The starting design was an antibody Fv that sat across the loops and neighboring helices of an HMA domain-containing protein from Sphingobacteriales. Nothing was measured in an assay: the structures and all effects on binding were computed predictions.

Target sequence: MTHQPTEPNNVLVFKTSIVNEADRQKITEVLNGHTCIEQWHIDLDDCDKVLRVVTNELSAPSIIELVNQKGYLCVELL

Starting design: VH: QVQLVQSGAEVKKPGASVKVSCKAFGYTYTSNLIHWVRQAPGQGLEWVGWINIKLDITNYAQKFQGRVTMTRDTSISTAYMELSRLRSDDTAVYYCARKQRGGKLKVIWGQGTMVTVSS VL: DIQMTQSPSSVSASVGDRVTIACRASESIESVLNWYQQRPGKAPQLLIYAASNLSSGVPSRFSGSGSGTDFTLTINSLQPEDFATYYCQQKWSGTLTFGGGTKLEIK

Computed backbone of the complex, before any changes:
């Protein structure tokens, strides 16, 4: 019997207006410093500038608020 | 399943330093954050800080800035908390804690390490 | 730092009673609020995360509610194992803050 945990299924996905490395730097401080964000990634090559956030504790509206506070649009992709 | 095992109790004199270890057993796909929380005898819980063991980033409660250092050795799955310039009000049980990644959130705690600071 | 205020600091109750415990944040933490149970001599255990979600293995007699600054933990039909100290904890900011605790004692 394996002792490895099931990978978390709590990935939230967003379309954003984060378009370049300077934008990414502004968001990095808030996302890396948040105790409830396990991992995140932004695909700057994607036309939707997709942000993926791994969390068990934050809702999509909460993440949208964090991103909006830095001046970027953020909409959940369903 | 994840288990956190901490180093044994310590007795220190004022002015000394203590380094508490927290070794993870079980699996490698747990949360990247390891929190340290202390509890003085008869008192409530007090967050000391966290370390992100993947990014090697720390965040300490303001009260401990300048006195605490959190580190890790990923090769042996162990996190450390070192507290310097100890004083009698640092006497407490020190816990490490780590989120278990999965469906519902669960928090795994170490057994606690009693640190006693007395002359 | 965000200050967390719990009330009452202690409460006496009987098996079978319904108990509510309050937690107030000094500023909005949205719903990013955890509740912990700590039995004497033991490490704390997570009961509720994100204000209202039960942690794994937690009985349904526990529930949480609230958002913004005002939160409650409710325990329906108290059991002998529920006599413990309860802590709220905010995780909205980059730092974590615990409430002062509420000790639930047998009447």
């Amino acid at each position: 019997m394996t002792h490895q945990p099931t990978e978390p299924n709590n990935v939230l996905v967003f379309k954003t207006s984060i378009v370049n490395e300077a934008d990414r730097q502004k968001i990095t401080e808030v996302l890396n410093g948040h105790t409830c964000i396990e991992q995140w990634h932004i695909d700057l090559d994607d036309c939707d500038k997709v942000l993926r956030v791994v969390t068990n504790e934050l809702s999509a509206p909460s993440i949208i608020e964090l991103v909006n506070q830095k001046g970027y649009l953020c909409v959940e992709l369903l | 399943q994840v288990q956190l095992v901490q180093s044994g109790a310590e007795v220190k004199k004022p002015g000394a330093s203590v380094k508490v270890s927290c070794k993870a057993f079980g699996y490698t796909y747990t949360s990247n954050l390891i929190h340290w929380v202390r509890q003085a005898p008869g008192q409530g819980l007090e967050w000391v800080g966290w370390i992100n063991i993947k990014l090697d980033i720390t965040n300490y409660a303001q009260k401990f800035q300048g006195r605490v250092t959190m580190t890790r050795d990923t090769s042996i799955s162990t996190a450390y908390m070192e507290l310097s310039r100890l004083r009698s009000d640092d006497t407490a049980v020190y816990y490490c804690a780590r989120k278990q990644r999965g469906g519902k959130l669960k928090v795994i705690w170490g057994q606690g390490t009693m640190v006693t600071v007395s002359s | 730092d965000i200050q967390m205020t719990q009330s009452p600091s202690s409460v006496s109750a009987s098996v079978g009673d319904r108990v509510t415990i309050a937690c107030r944040a000094s500023e909005s933490i949205e719903s990013v609020l955890n509740w912990y149970q700590q039995r004497p001599g033991k490490a704390p255990q997570l009961l509720i995360y994100a204000a209202s979600n039960l942690s794994s293995g937690v009985p349904s007699r526990f529930s949480g509610s609230g958002s913004g600054t005002d939160f409650t933990l409710t325990i329906n039909s108290l059991q002998p194992e529920d006599f413990a100290t309860y802590y709220c904890q905010q995780k909205w900011s980059g730092t974590l803050t615990f409430g002062g605790g509420t000790k639930l004692e047998i009447k």

Numbering is sequential along each chain. Antibody residues are marked heavy or light, and all others belong to the target.

Heavy Trp50, heavy Leu33 and light Leu96 lay against the target around Gly33 and Thr35. Heavy Lys99 and light Lys91 formed salt bridges with Glu57, while heavy Ser31 and heavy Asn32 hydrogen-bonded to Glu38. Light Glu30 and light Trp92 reached the helix bearing Ser62. Each variant was built on the best design so far, called the baseline, and compared with it.

The first substitution, light E30F in CDR-L1, replaced a glutamate that hydrogen-bonded to Ser62. With it swapped in, the antibody ended up a far stronger predicted binder, and this became the baseline. The phenylalanine rested against Pro61, Ser62 and Glu65. Elsewhere, heavy Lys99 gained bonds to Glu38 and the Thr35 backbone, while heavy Asn32 lost a backbone hydrogen bond to Glu38 and light Trp92 left Leu58. The ring probably covered the helix better, and removing a negative charge near Glu65 may also have helped.

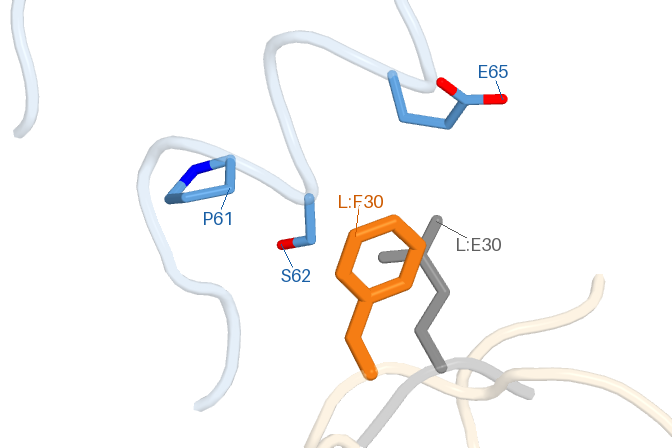
Light E30F is shown with the old side chain in gray, the new one in orange, and target Pro61, Ser62 and Glu65 in blue. These views use one predicted model apiece and draw its polar contacts as dashes; the discussion ignores those that don't recur across predictions.

Light L96Y, in CDR-L3, put tyrosine in place of a leucine that touched Thr35. This variant was predicted to underperform the baseline by a wide margin, so leucine stayed. The tyrosine could not be placed reliably, leaving no contacts to explain the result. One possibility is that it was too bulky for the space beside Thr35.

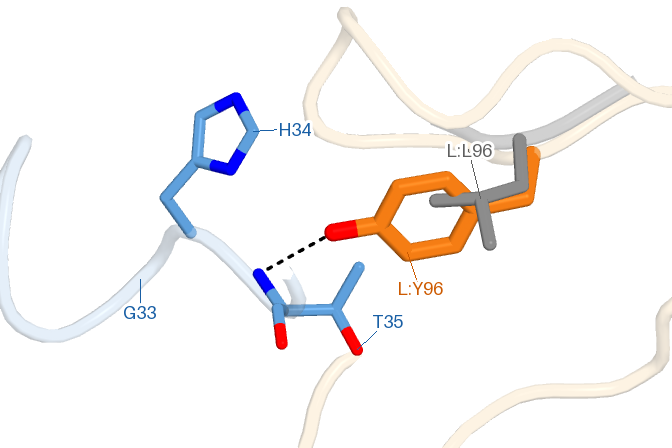
Light L96Y is shown with target Gly33, His34 and Thr35.

Light W92Q changed a CDR-L3 tryptophan that lay across Ser62, Glu65 and Leu66 and made a backbone hydrogen bond to His34. For predicted binding to the target, the substitution was detrimental, and it was dropped. Glutamine kept the backbone bond and hydrogen-bonded to Ser62, but no longer covered Glu65 or Leu66. Nearby light-chain backbone gained bonds to His34, while heavy Ser31 lost its bond to Glu38. The added polar contacts apparently could not replace a broad ring on the helix.

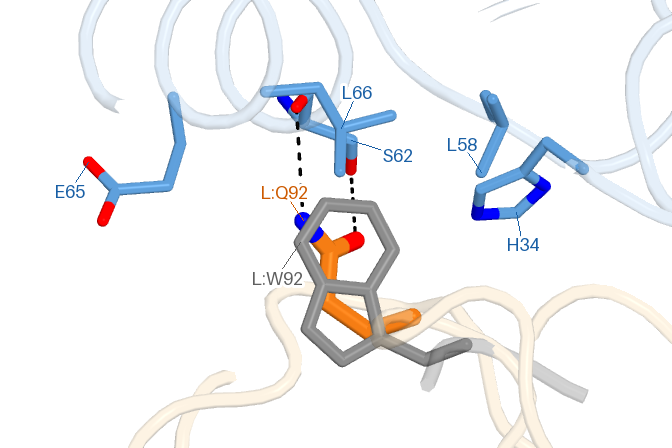
Light W92Q appears beside target His34, Leu58, Ser62, Glu65 and Leu66.

Heavy L33F, in CDR-H1, enlarged a leucine that rested on Thr35. The variant's modelled grip on the target tightened greatly, and it became the baseline. Phenylalanine contacted both His34 and Thr35, and heavy His35 also settled against Thr35 as light Lys91 lost that contact. The larger, flatter side chain probably fitted this target loop more fully.

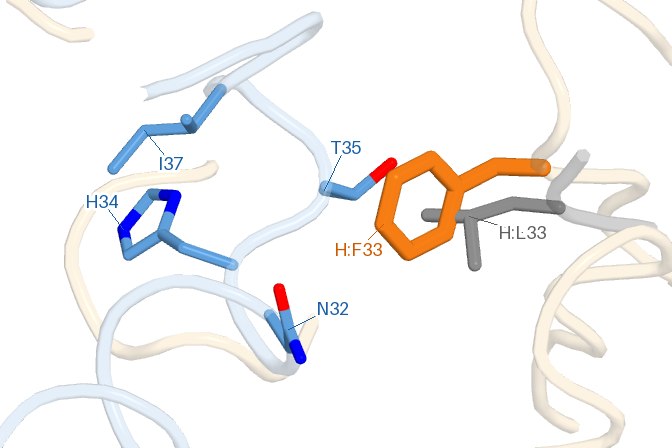
Heavy L33F is shown with target Asn32, His34, Thr35 and Ile37.

Light A50Y, in CDR-L2, replaced an alanine lying against Glu57. As far as computed binding went, the substitution was detrimental, so alanine stayed. Tyrosine reached Glu57, Leu58 and Ser59 and hydrogen-bonded to Ser59 and Ser62, and CDR-H1 gained contacts too. However, light Phe30 came away from Pro61 and Ser62, and heavy Lys99 lost its salt bridge with Glu38. The tyrosine seems to have made its contacts at the expense of more valuable ones.

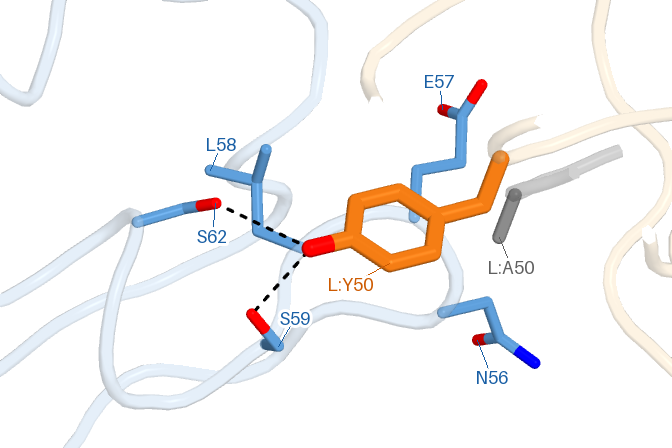
Light A50Y appears with target Asn56, Glu57, Leu58, Ser59 and Ser62.

Light G94P altered a CDR-L3 glycine that had no consistent contact with the target. Swapping in proline gave a stronger predicted binder, which became the baseline. The proline only grazed Gly33, while heavy Arg101 gained a salt bridge with Glu38 and heavy His35 lost a hydrogen bond to Thr35. Direct contact explained little here. Proline restricts the backbone far more than glycine does, so it may have steadied the loop in a useful shape.

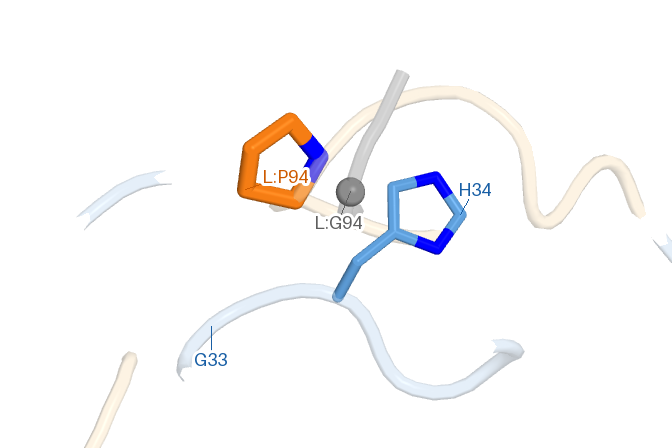
Light G94P is shown near target Gly33 and His34.

Heavy Y27F removed the hydroxyl from a CDR-H1 tyrosine that made no lasting contact with the target. The variant was predicted to roughly match the baseline and was not kept. Phenylalanine also stayed clear of the target, suggesting that the hydroxyl had no role at the interface.

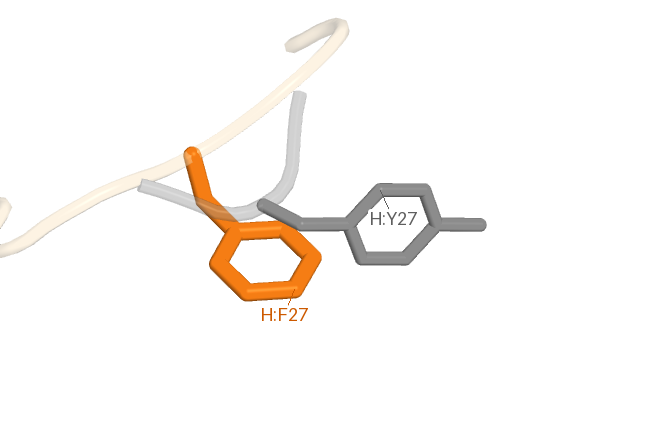
Heavy Y27F is shown with no target residue close enough to draw.

Light W92E placed glutamate where tryptophan covered Ser62, Glu65 and Leu66. For binding to the target, this was predicted to be detrimental, and tryptophan was retained. Glutamate preserved the backbone bond to His34 and hydrogen-bonded to Ser62, but brought its negative charge close to Glu65. Some contacts formed elsewhere, and heavy Ile57 lost touch with Asn32. Repulsion may have contributed, but since neutral glutamine also fell short, loss of the ring was the likelier common cause.

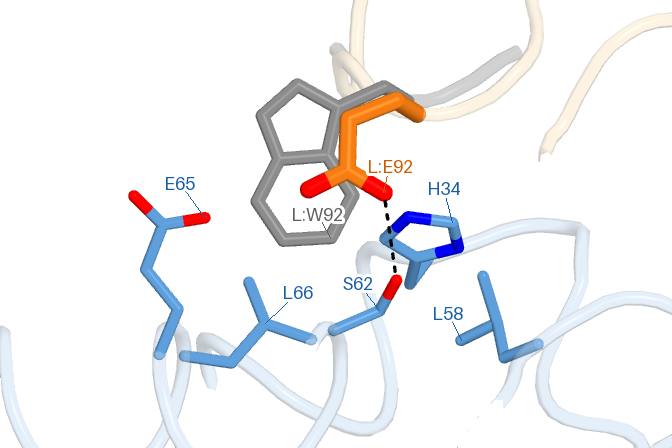
Light W92E appears with target His34, Leu58, Ser62, Glu65 and Leu66.

Heavy Y27N exchanged the CDR-H1 tyrosine, which lacked a regular target partner, for a small polar residue. The predicted grip neither tightened nor loosened appreciably, and the baseline stood. Asparagine found no partner either, although contacts around Thr35 shifted from heavy Trp50 to heavy His35 and light Leu96. Together with heavy Y27F, this suggested that binding depended little on this side chain.

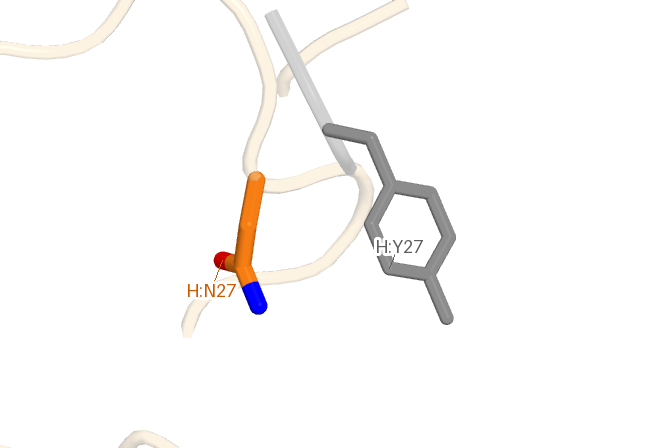
Heavy Y27N is shown without target residues, as none lies close enough.

Light K91T shortened a CDR-L3 lysine that touched Cys36 and formed a salt bridge with Glu57. As far as modelled binding went, the substitution was about neutral, and it was not adopted. Threonine only brushed His34, Thr35, Cys36 and Glu57, and heavy Lys99 lost its bridge to Glu38. The contacts did not explain why these losses were tolerated, though the cost of taking charged groups out of water can cancel much of a salt bridge's benefit.

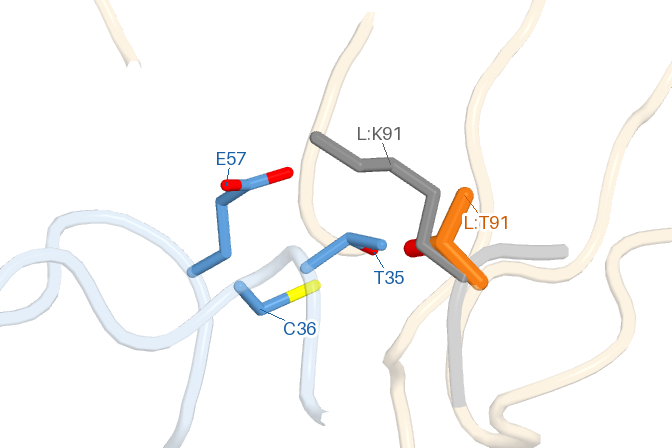
Light K91T is shown beside target Thr35, Cys36 and Glu57.

Light S31T added a methyl group to a CDR-L1 serine with no persistent target contact. With threonine swapped in, the antibody was expected to bind much like the baseline, so serine stayed. Despite lying next to light Phe30, threonine did not engage the target either, which probably explains the result.

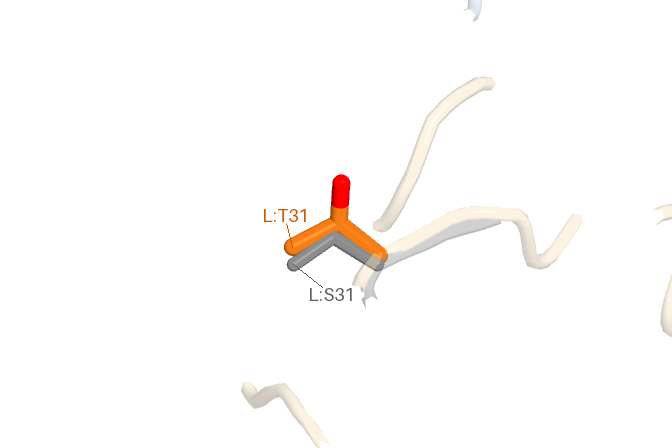
Light S31T appears with no target residue near enough to include.

Light T95V replaced a CDR-L3 threonine that made no stable contact with the target. Set against the baseline, the variant came out about level in predicted binding and was left aside. Valine likewise stayed off the target, while heavy His35 and light Leu96 gained contact with Thr35 and heavy Trp50 lost it. The same shift had accompanied heavy Y27N, so it may have reflected nearly equivalent arrangements of the interface.

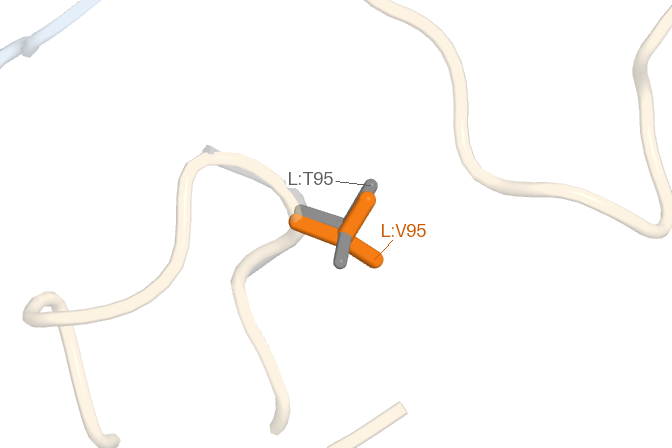
Light T95V is shown with no target residue in drawing range.

Heavy I57L moved the branch point of a CDR-H2 side chain that leaned on Asn32. For computed binding, the change was essentially neutral, and isoleucine remained. Leucine made only glancing contact with Asn32, suggesting that a close fit here mattered little.

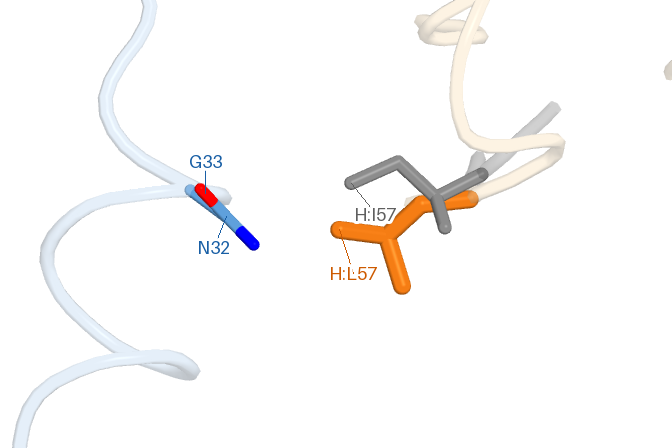
Heavy I57L appears beside target Asn32 and Gly33.

Heavy G102K introduced a positive charge at a CDR-H3 glycine that skimmed Glu7. The variant's modelled grip stayed about the same, and glycine was kept. Lysine formed no lasting contact with the target, perhaps because its flexible side chain remained in solvent despite the acid nearby.

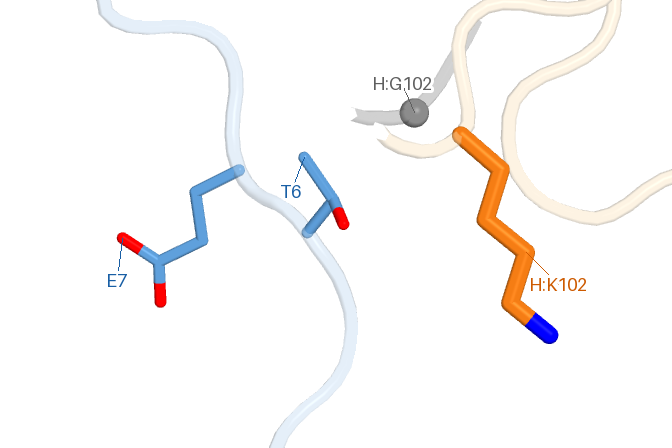
Heavy G102K is shown with target Thr6 and Glu7.

Heavy R101H replaced a CDR-H3 arginine that lay against Glu38 and formed a salt bridge with it. As far as predicted binding went, the substitution was roughly neutral, and the baseline was unchanged. Histidine still rested on Glu38 and hydrogen-bonded to it, which plausibly made up for the lost bridge.

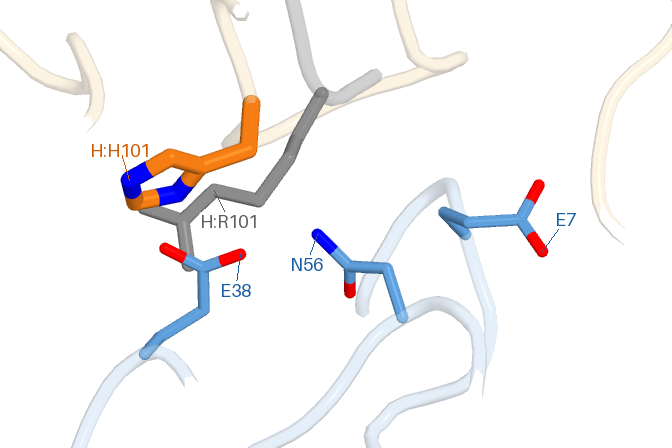
Heavy R101H appears with target Glu7, Glu38 and Asn56.

The best design of the series carried light E30F, heavy L33F and light G94P. It was predicted to bind far better than the starting design, and its interface was modelled with confidence.

Final design: VH: QVQLVQSGAEVKKPGASVKVSCKAFGYTYTSNFIHWVRQAPGQGLEWVGWINIKLDITNYAQKFQGRVTMTRDTSISTAYMELSRLRSDDTAVYYCARKQRGGKLKVIWGQGTMVTVSS VL: DIQMTQSPSSVSASVGDRVTIACRASESIFSVLNWYQQRPGKAPQLLIYAASNLSSGVPSRFSGSGSGTDFTLTINSLQPEDFATYYCQQKWSPTLTFGGGTKLEIK

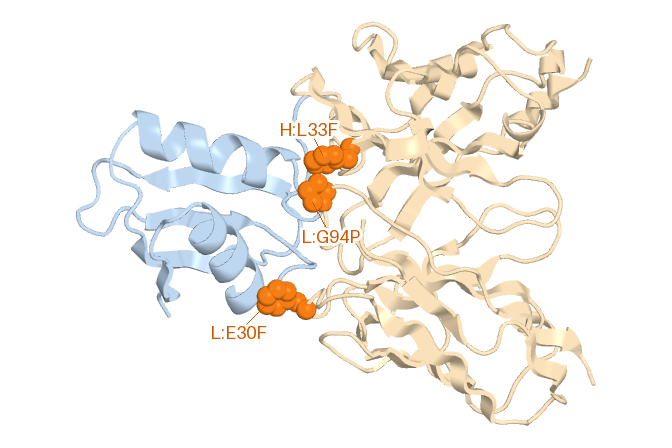
The final complex is shown with the target in pale blue, the antibody in pale orange, and side chains that differ from the start as orange spheres.

Overall, the predictions favored aromatic side chains on two parts of this target. Light Phe30 and light Trp92 covered the helix from Pro61 to Leu66, while heavy Phe33, alongside heavy Trp50, covered the stretch from Gly33 to Thr35. They also favored proline at light position 94, possibly for loop shape. Acidic Glu38 and Glu57 were met by heavy Lys99, heavy Arg101 and light Lys91. Heavy Lys99 was never varied, but histidine at heavy 101 or threonine at light 91 served about equally well, so those two positions did not each need a salt bridge.

The predictions argued against trading light Trp92 for glutamine or glutamate, leaving an acid at light 30 near Glu65, or putting bulky tyrosine in place of light Ala50 or light Leu96. They were indifferent to the peripheral substitutions tried at heavy 27, 57 and 102 and light 31 and 95. What they rewarded most was a flat, hydrophobic ring placed where it could widen an existing contact without displacing the other rings.